Target, a DUF1285 domain-containing protein from Oceanobacter: MSLQSLLEALGKQPSGMLPPVKDWHPDFCGEIDIRIDAAGNWFHEGGQITREPLVRLFASVLRKDGNDYFLVTPQEKLQIQVEDVPFQIIAIERQNGVIQGITNVGDSFEISASQPFESDMQNGVDVPVVDIRQGLKARLGRNAYYQLIDWCEEDNGRYFVRSGDYRYWFEGLTD

Starting design, a 78-residue minibinder: NIIEAFLEVREEIMEEIKELVKDIVKAIEEIEDDDDDDEDKRRKRRKKIKSYFRFLPFLLALLGFLQELFAEELEEEQ

Backbone model:
């Protein structure tokens, strides 16, 4: 079981066996110069952390408390900086009418009423986000955004996409 | 392979620890050789060293958690 959870935390297909960071209550240990930029890249002291398995491991112990983000172990809670949201949606597809996607750190998700696209206006354009887990959000990357627009349907000058019975209506567009 | 994934993640953490230790040693050596009286530069350098010293315990804690997780899995299979 625990080894299965490790493999899921390393970016294999999840079965919901991520590290139980929400159950850990260590003392706050301070801020560290780790930054996630708007494209989902991780940096420590300005040097990019490029080893993908390590980035996925860090993402598995990432937690959002209020408006702040932390890397958490049973003994440590370190505040980091996130410029926009921590994750990027790098690919989406539609299978049996349901939109499914994957983040840059290997999370898989399905769009539904219980895990919807959320509207987020960026310089006058709605670039949706998804709450992947426990307030950790992912923003549609460029290619995924264009794919989503390609699936768009119109109803009375309003635009939406379907995922099963769920419909997401884009903000700020009429016609 | 489960075992290969565990060993790969452990190695990635160990390599990051090695690089961090090198950075700490280098930063300490720069303090000893620094004849710059600029207080702002000294303050920035101390903050950088403090950040490195926070990252190292975190990496060690991750390594410890990973090893405990792997050990628990082996015991459950017996």
């Amino acid at each position: 079981m625990s080894l299965q959870s490790l493999l899921e935390a390393l970016g294999k297909q999840p079965s919901g066996m991520l590290p139980p960071v929400k159950d850990w209550h260590p003392d706050f240990c301070g801020e560290i110069d780790i930054r996630i930029d708007a494209a989902g890249n991780w940096f420590h002291e300005g040097g990019q952390i490029t080893r993908e398995p390590l980035v996925r491991l860090f993402a598995s112990v990432l937690r959002k408390d209020g408006n702040d983000y932390f890397l958490v172990t049973p003994q440590e809670k370190l505040q980091i900086q996130v410029e926009d949201v921590p994750f990027q949606i790098i690919a989406i597809e539609r299978q049996n009418g349901v939109i499914q996607g994957i983040t840059n750190v290997g999370d898989s998700f399905e769009i539904s009423a219980s895990q919807p696209f959320e509207s987020d206006m960026q310089n006058g354009v709605d670039v949706p986000v998804v709450d992947i887990r426990q307030g950790l959000k992912a923003r549609l990357g460029r290619n995924a955004y264009y794919q989503l627009i390609d699936w768009c349907e119109e109803d009375n000058g309003r635009y939406f996409v379907r995922s099963g019975d769920y419909r997401y209506w884009f903000e700020g567009l009429t016609d | 392979n489960i075992i290969e994934a565990f060993l790969e993640v452990r190695e990635e953490i160990m390599e990051e620890i090695k690089e961090l230790v090198k950075d700490i040693v280098k930063a300490i050596e720069e303090i000893e050789d620094d004849d710059d009286d600029d207080e702002d530069k000294r303050r920035k350098r101390r903050k950088k060293i403090k950040s490195y010293f926070r990252f190292l315990p975190f990496l060690l804690a991750l390594l410890g958690f990973l090893q405990e997780l792997f050990a628990e899995e082996l015991e459950e299979e017996q």

The target site combines a greasy helical patch (Pro53, Leu54, Leu57, Phe58, Val61), strand residues such as Ile34, His44, Thr73 and Glu76, and loops carrying Pro19, Trp24, Ile32, Asp33, Glu45 and Arg51. Every structure and outcome here is computed, and none is measured. Each variant is built on and compared with the reference, the best design so far. The first reference is the starting design, which has no reliable pose on the target.

## Variant 1: positions 54, 62 and 66

p.Arg54Asn/p.Leu62Phe/p.Leu66Tyr is predicted to bind more weakly. All three swaps lie in the binder's second helix, where they remove a positive charge and add two aromatic rings. Neither design docks convincingly, so contacts cannot explain the result.

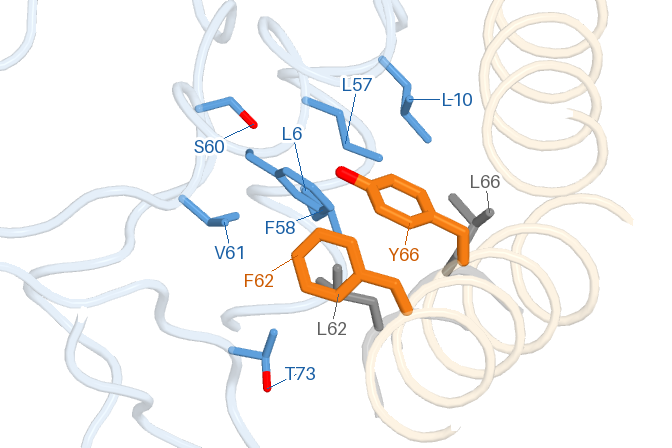
p.Leu62Phe/p.Leu66Tyr near target Leu57, Phe58 and Val61, with old side chains gray, new ones orange and target residues blue. The close-ups each come from a single predicted structure, whose polar contacts are dashed; the text follows the consensus of the predictions, so the two can differ.

## Variant 2: positions 51 and 61

With p.Ser51Asp/p.Ala61Asn, predicted affinity increases, and a defined pose appears. On helix 2, binder Asp51 hydrogen-bonds to target His44 and the backbone of target Asp33, despite the like charge of target Glu45 nearby. Binder Asn61 rests on target Thr73 and hydrogen-bonds to Glu76. Such directional bonds may fix the helix in place, though neither swap can claim the credit alone. This becomes the reference.

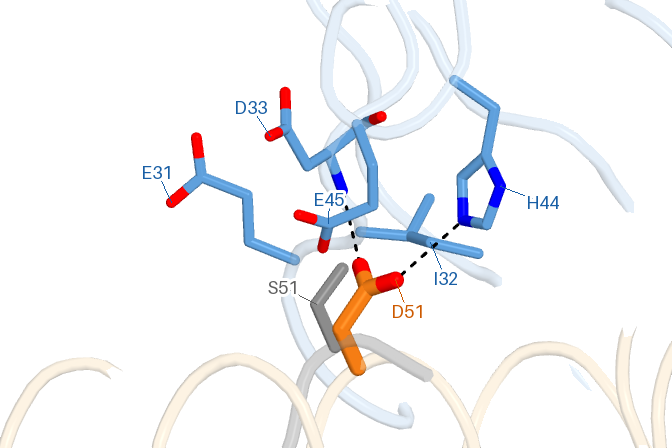
p.Ser51Asp with target Asp33, His44 and Glu45.

## Variant 3: position 12

p.Glu12Met brings a predicted gain. In helix 1, binder Glu12 lies against target Arg51 and Pro53, forming a salt bridge with the arginine. Methionine keeps the packing and also reaches target Leu54, a natural partner for a nonpolar chain. Meanwhile, binder Glu15 takes over the salt bridge and binder Arg54 settles against target Ile32. Met12 is carried forward.

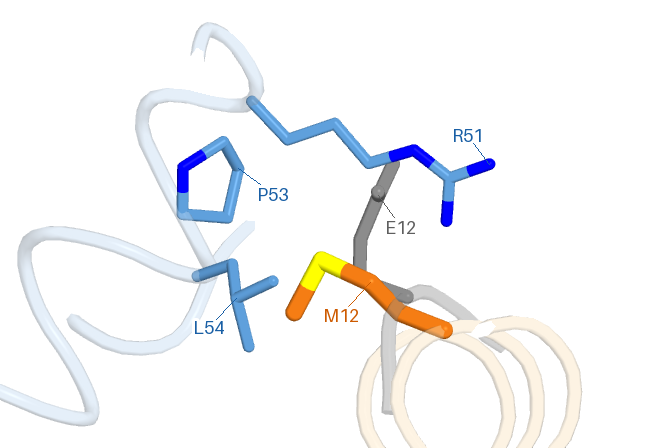
p.Glu12Met with target Arg51, Pro53 and Leu54.

## Variant 4: positions 6 and 16

Predicted affinity decreases sharply with p.Phe6His/p.Glu16Asp, and the pose becomes uncertain. In the reference's first helix, Phe6 only grazes target Leu6, while binder Glu16 leans on target Leu54. Aspartate may be too short for that contact, or the more polar histidine may unsettle the binder itself.

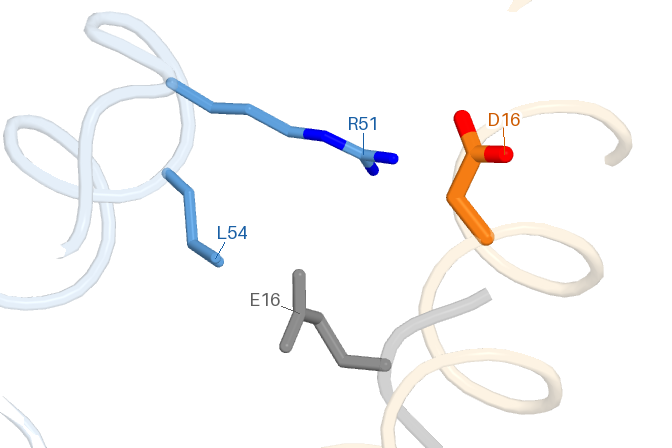
p.Glu16Asp laid onto the earlier pose, with target Arg51 and Leu54.

## Variant 5: positions 2 and 51

p.Ile2Phe/p.Asp51Asn is a predicted loss. Binder position 2 trades target Ala9 for Leu6. Binder Asn51 keeps the aspartate's hydrogen bonds and replaces the like-charge pairing with a hydrogen bond to target Glu45. That looks favorable, so the contacts leave the loss unexplained.

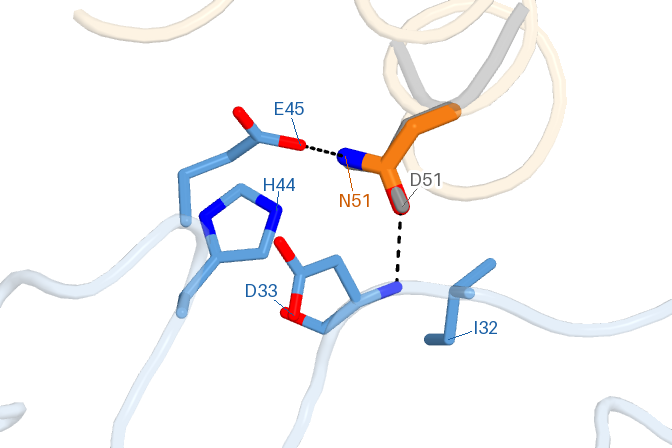
p.Asp51Asn with target Asp33, His44 and Glu45.

## Variant 6: positions 16, 48 and 62

p.Glu16Lys/p.Lys48Glu/p.Leu62Gln is predicted to bind far more weakly, with no dependable pose. Binder Leu62 normally covers target Leu57 and Phe58, a greasy surface ill suited to glutamine. The charge reversals could also hurt, putting binder Lys16 near target Arg51 and binder Glu48 near target Glu45.

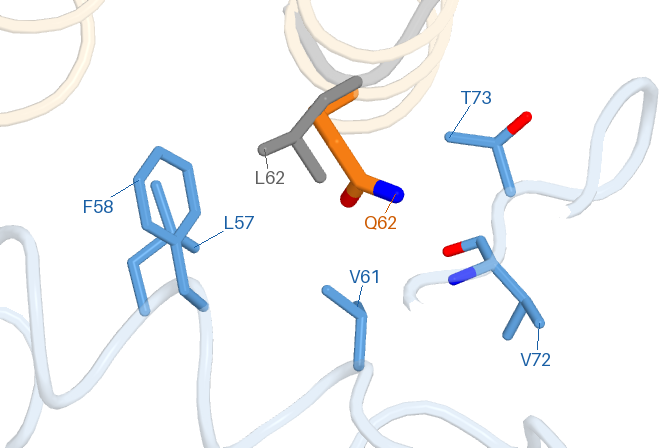
p.Leu62Gln laid onto the earlier pose, with target Leu57, Phe58 and Val61.

## Variant 7: positions 5, 8 and 52

p.Ala5Thr/p.Glu8Ile/p.Tyr52Asn gives a large predicted loss and no settled pose. Binder Ala5 and Glu8 only brush the target's N-terminus, and binder Tyr52 skims target Glu45. Such light contacts explain little. The cost may be internal, since threonine and asparagine are relatively poor helix formers.

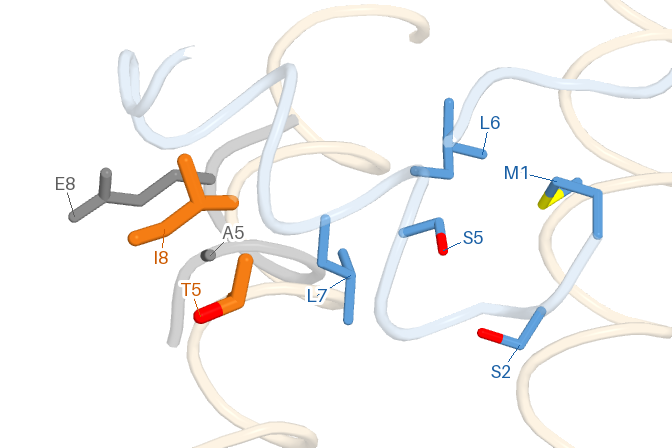
p.Ala5Thr/p.Glu8Ile with target Met1, Ser2, Ser5 and Leu6.

## Variant 8: positions 12 and 58

For p.Met12Asp/p.Phe58Leu, predicted affinity decreases steeply, and the binder no longer docks reliably. Aspartate is short and charged, a poor substitute for binder Met12 against target Pro53 and Leu54. Leucine stays nonpolar but is smaller than binder Phe58, which spans target Phe58, Leu71, Val72, Thr73 and Leu78. This variant cannot separate the two effects.

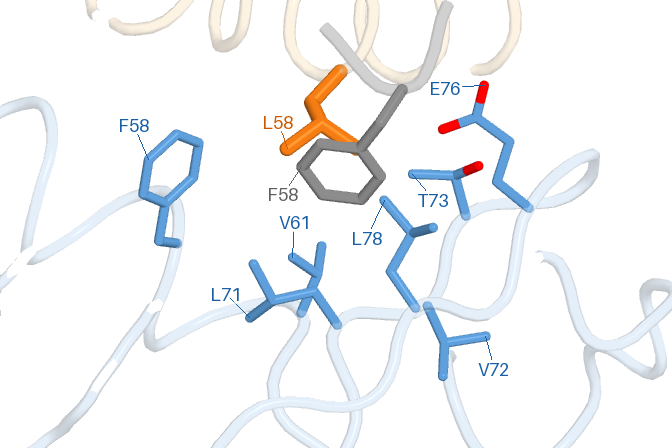
p.Phe58Leu with target Phe58, Leu71, Thr73 and Leu78.

## Variant 9: positions 9 and 16

p.Val9Met/p.Glu16Gln is predicted to bind more weakly. Binder Val9 sits against target Leu3, whereas methionine gives that up and only grazes target Leu57. Binder Gln16 preserves the contact with target Leu54, which makes position 9 the likelier cause.

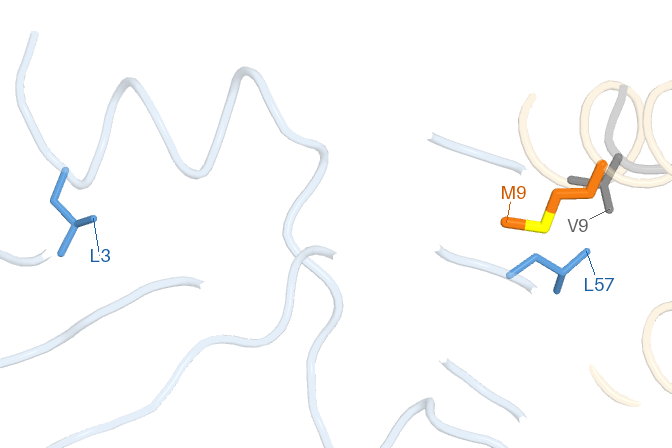
p.Val9Met with target Leu3 and Leu57.

## Variant 10: positions 55 and 66

A large predicted loss follows p.Phe55Met/p.Leu66Met. Binder Phe55 nestles among target Ile32, Ile34, His44 and Phe58, and methionine misses the last of these. Binder position 66 leaves target Leu57 and just brushes Leu6. Binder Met12 and Glu15 also lose target Arg51, and the two Phe58 rings part. A flexible chain may fill the hollow around binder position 55 less well than a broad ring.

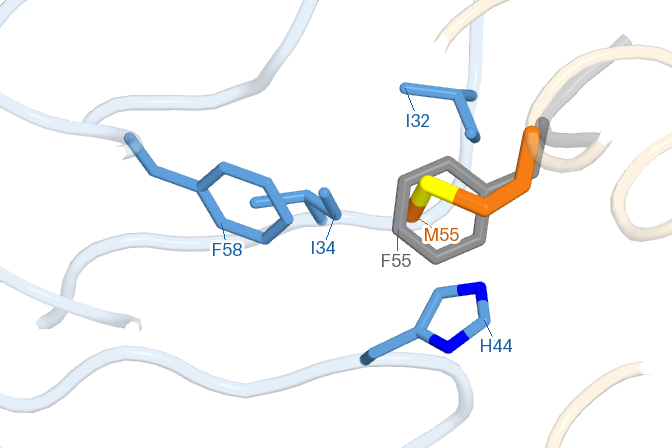
p.Phe55Met with target Ile32, Ile34, His44 and Phe58.

## Variant 11: positions 55 and 65

p.Phe55Asn/p.Phe65Arg is predicted to bind much more weakly, and its placement is unresolved. Binder Phe55 gives way to a small amide in that largely nonpolar hollow. Binder Phe65, which lies on target Pro19 and Trp24, becomes charged. Either swap could forfeit hydrophobic burial.

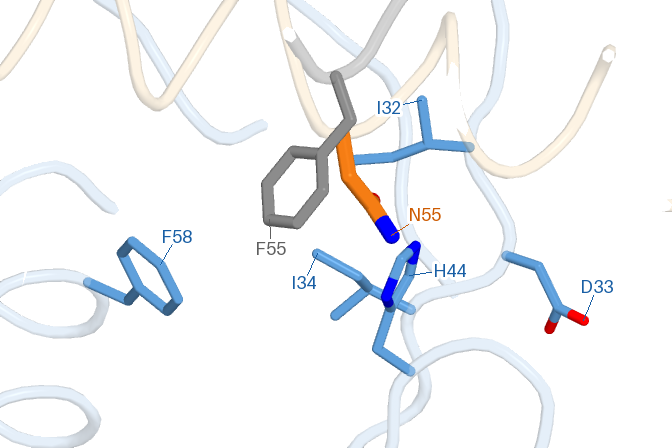
p.Phe55Asn laid onto the earlier pose, with target Ile32, Ile34, His44 and Phe58.

## Variant 12: positions 58 and 65

p.Phe58Leu/p.Phe65Met is predicted to bind more tightly. Binder Leu58 covers less than the ring, retaining target Leu71 and Leu78. Binder Met65 keeps target Pro19 and Trp24 and adds Val61. Binder Leu62 now reaches target Thr73, and binder Asp51 presses against target Asp33 and Glu45, so slimmer side chains may let the helix seat better.

Both swaps enter the reference. Leucine's acceptance here points to Asp12 as the likelier problem in variant 8.

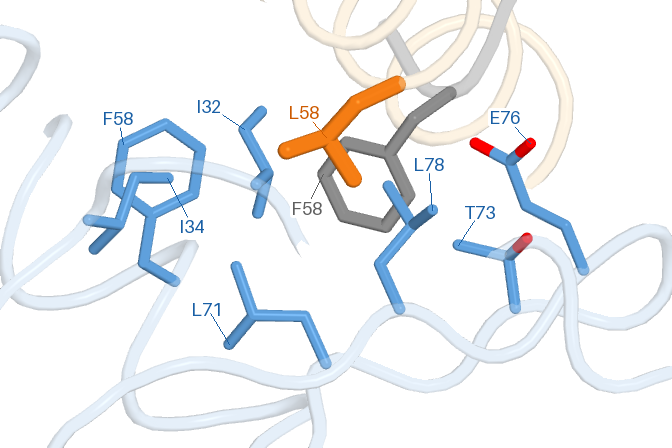
p.Phe58Leu with target Phe58, Leu71 and Leu78.

## Variant 13: positions 15, 57 and 66

Predicted affinity increases with p.Glu15Gln/p.Pro57Gln/p.Leu66Val, and the pose shifts. Binder Gln15 gives up the salt bridge to target Arg51, and binder Gln57, like the proline, only skims target Glu76. Binder Val66 touches target Leu57 more lightly than leucine, and binder Phe70 leaves target Leu6.

These thinner contacts do not explain the gain. Removing proline, which cannot donate a backbone hydrogen bond, may steady helix 2. All three swaps are kept.

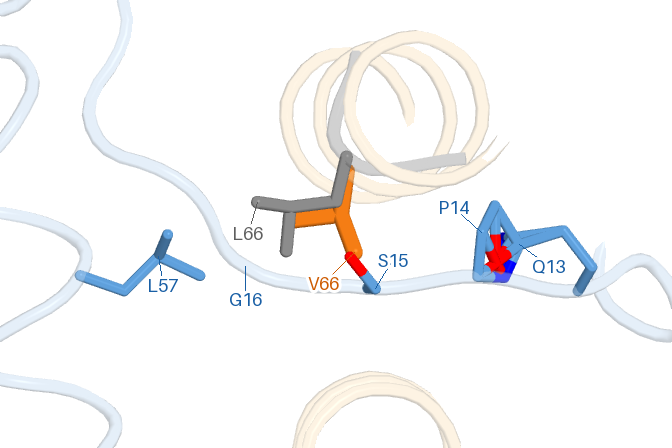
p.Leu66Val with target Pro14 and Leu57, the old binder laid onto the new pose.

## Variant 14: positions 54, 66 and 73

p.Arg54Leu/p.Val66Asn/p.Glu73Val leaves predicted affinity about the same. Binder Arg54 hydrogen-bonds to the backbone of target Cys29 and Glu31. Leucine cannot, but it keeps target Ile32 and finds Phe28. As the pose shifts, binder Asn66 loses a faint contact with target Leu57, binder Val73 meets target Met17, and binder Gln57 bonds to target Glu76. Gains and losses may cancel, and the reference stands.

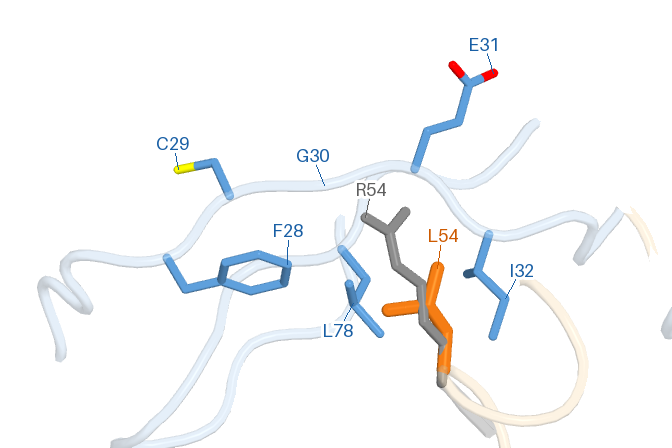
p.Arg54Leu with target Phe28, Cys29, Glu31 and Ile32.

## Variant 15: positions 2 and 16

p.Ile2Tyr/p.Glu16Gln makes little predicted difference, although the pose moves. Binder position 2 loses a glancing contact with target Met17. In this reference, binder Glu16 supplies the salt bridge to target Arg51. Glutamine makes a hydrogen bond instead and stays on target Leu54, while binder Glu19 picks up the bridge, perhaps compensating. Neither swap is kept.

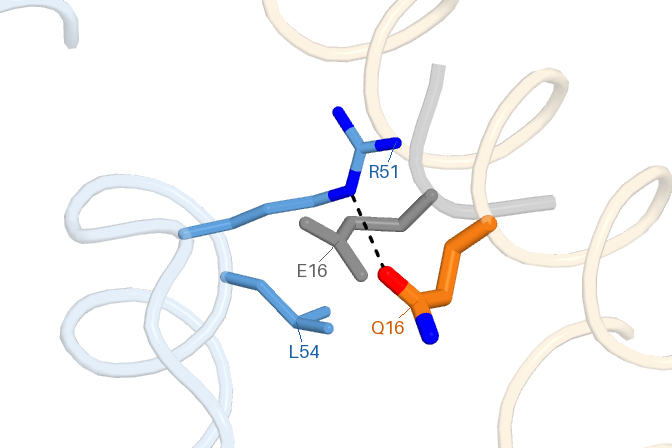
p.Glu16Gln with target Arg51 and Leu54.

## Variant 16: positions 16 and 17

With p.Glu16Asn/p.Ile17Gln, predicted affinity decreases. Binder Asn16 still touches target Leu54 but no longer bonds to Arg51, plausibly because it is too short. Binder position 17 makes no lasting target contact in either form, so any cost there may be internal. New packing elsewhere, including binder Phe55 on target Ile49, does not make up the difference.

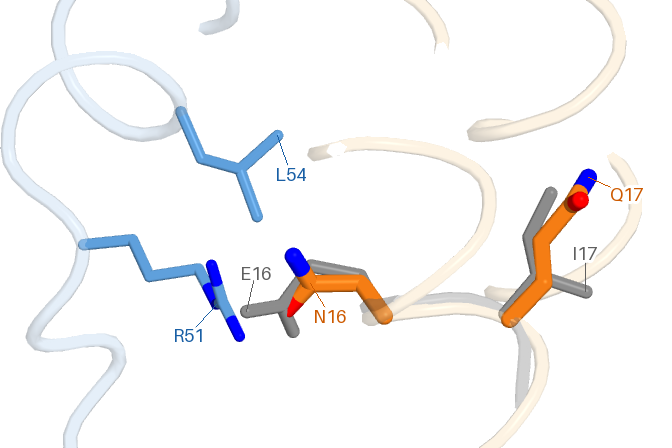
p.Glu16Asn/p.Ile17Gln with target Arg51 and Leu54, the old binder laid onto the new pose.

## Variant 17: positions 51 and 53

p.Asp51Asn/p.Phe53Ile is a predicted loss. Binder Asn51 bonds to target Glu45 but lets go of His44 and Asp33, while binder position 53 stays off the interface. The pose shifts, bringing helix 1 against target Leu3, Leu7 and Leu10 and taking binder Met65 off target Pro19. Both Asn51 variants lose ground, hinting that aspartate is preferred, though neither isolates the swap.

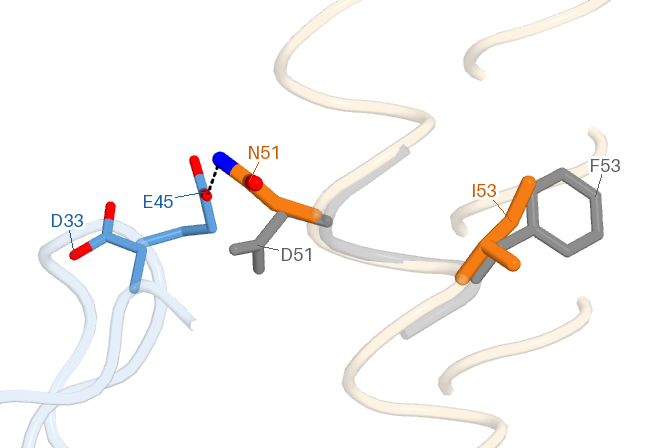
p.Asp51Asn/p.Phe53Ile with target Asp33 and Glu45, the old binder laid onto the new pose.

## Variant 18: position 16

p.Glu16Gln alone leaves predicted affinity essentially unchanged. Binder Gln16 hydrogen-bonds to target Arg51 and stays on Leu54, and binder Glu19 again takes over the salt bridge. The charge at position 16 thus seems dispensable here, which supports suspecting Met9 in variant 9. The reference stands.

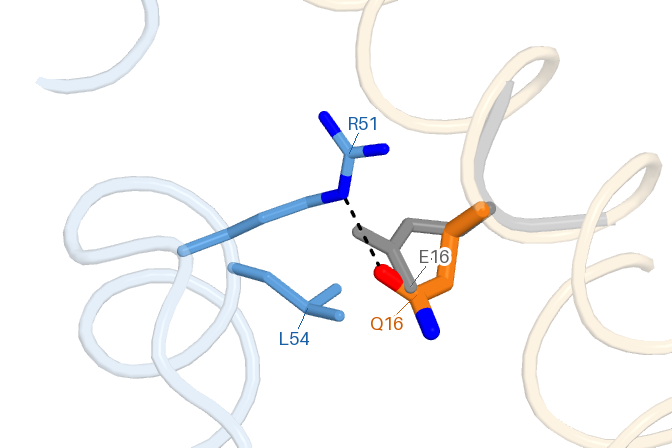
p.Glu16Gln with target Arg51 and Leu54, the old binder laid onto the new pose.

## What this target wants

The best design is variant 13, which has a confidently modelled interface and is predicted to bind far more tightly than the start. It carries p.Glu12Met/p.Glu15Gln/p.Ser51Asp/p.Pro57Gln/p.Phe58Leu/p.Ala61Asn/p.Phe65Met/p.Leu66Val.

Its sequence: NIIEAFLEVREMIMQEIKELVKDIVKAIEEIEDDDDDDEDKRRKRRKKIKDYFRFLQLLLNLLGMVQELFAEELEEEQ

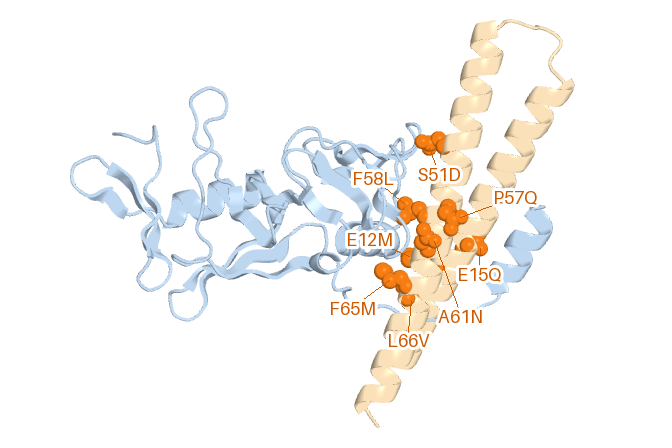
The final complex, with the target pale blue, the binder pale orange and side chains that differ from the start as orange spheres.

The predictions favor a nonpolar face on helix 2. Binder Phe55 fills the hollow by target Ile32, Ile34 and His44, while binder Leu58, Leu59 and Leu62 gather around target Phe58. Binder Met65 and Leu69 cover target Pro19, with the methionine also reaching Trp24.

Polar anchors flank this face: binder Asp51 at target His44 and the Asp33 backbone, and binder Asn61 at target Glu76. Binder Arg54 bonds to loop backbone, but may be replaceable.

On helix 1, the predictions favor methionine at 12 against target Pro53 and Leu54, and binder Ile13 covers target Leu57. Position 16 suits glutamate or glutamine, long enough to reach target Arg51, with an acidic side chain available to pair with that arginine.

The swaps to avoid, with the caveat that each came alongside others, are aspartate at binder position 12, short or positive side chains at 16, asparagine at 51, loss of the ring at 55, and polar or charged residues at 62 and 65.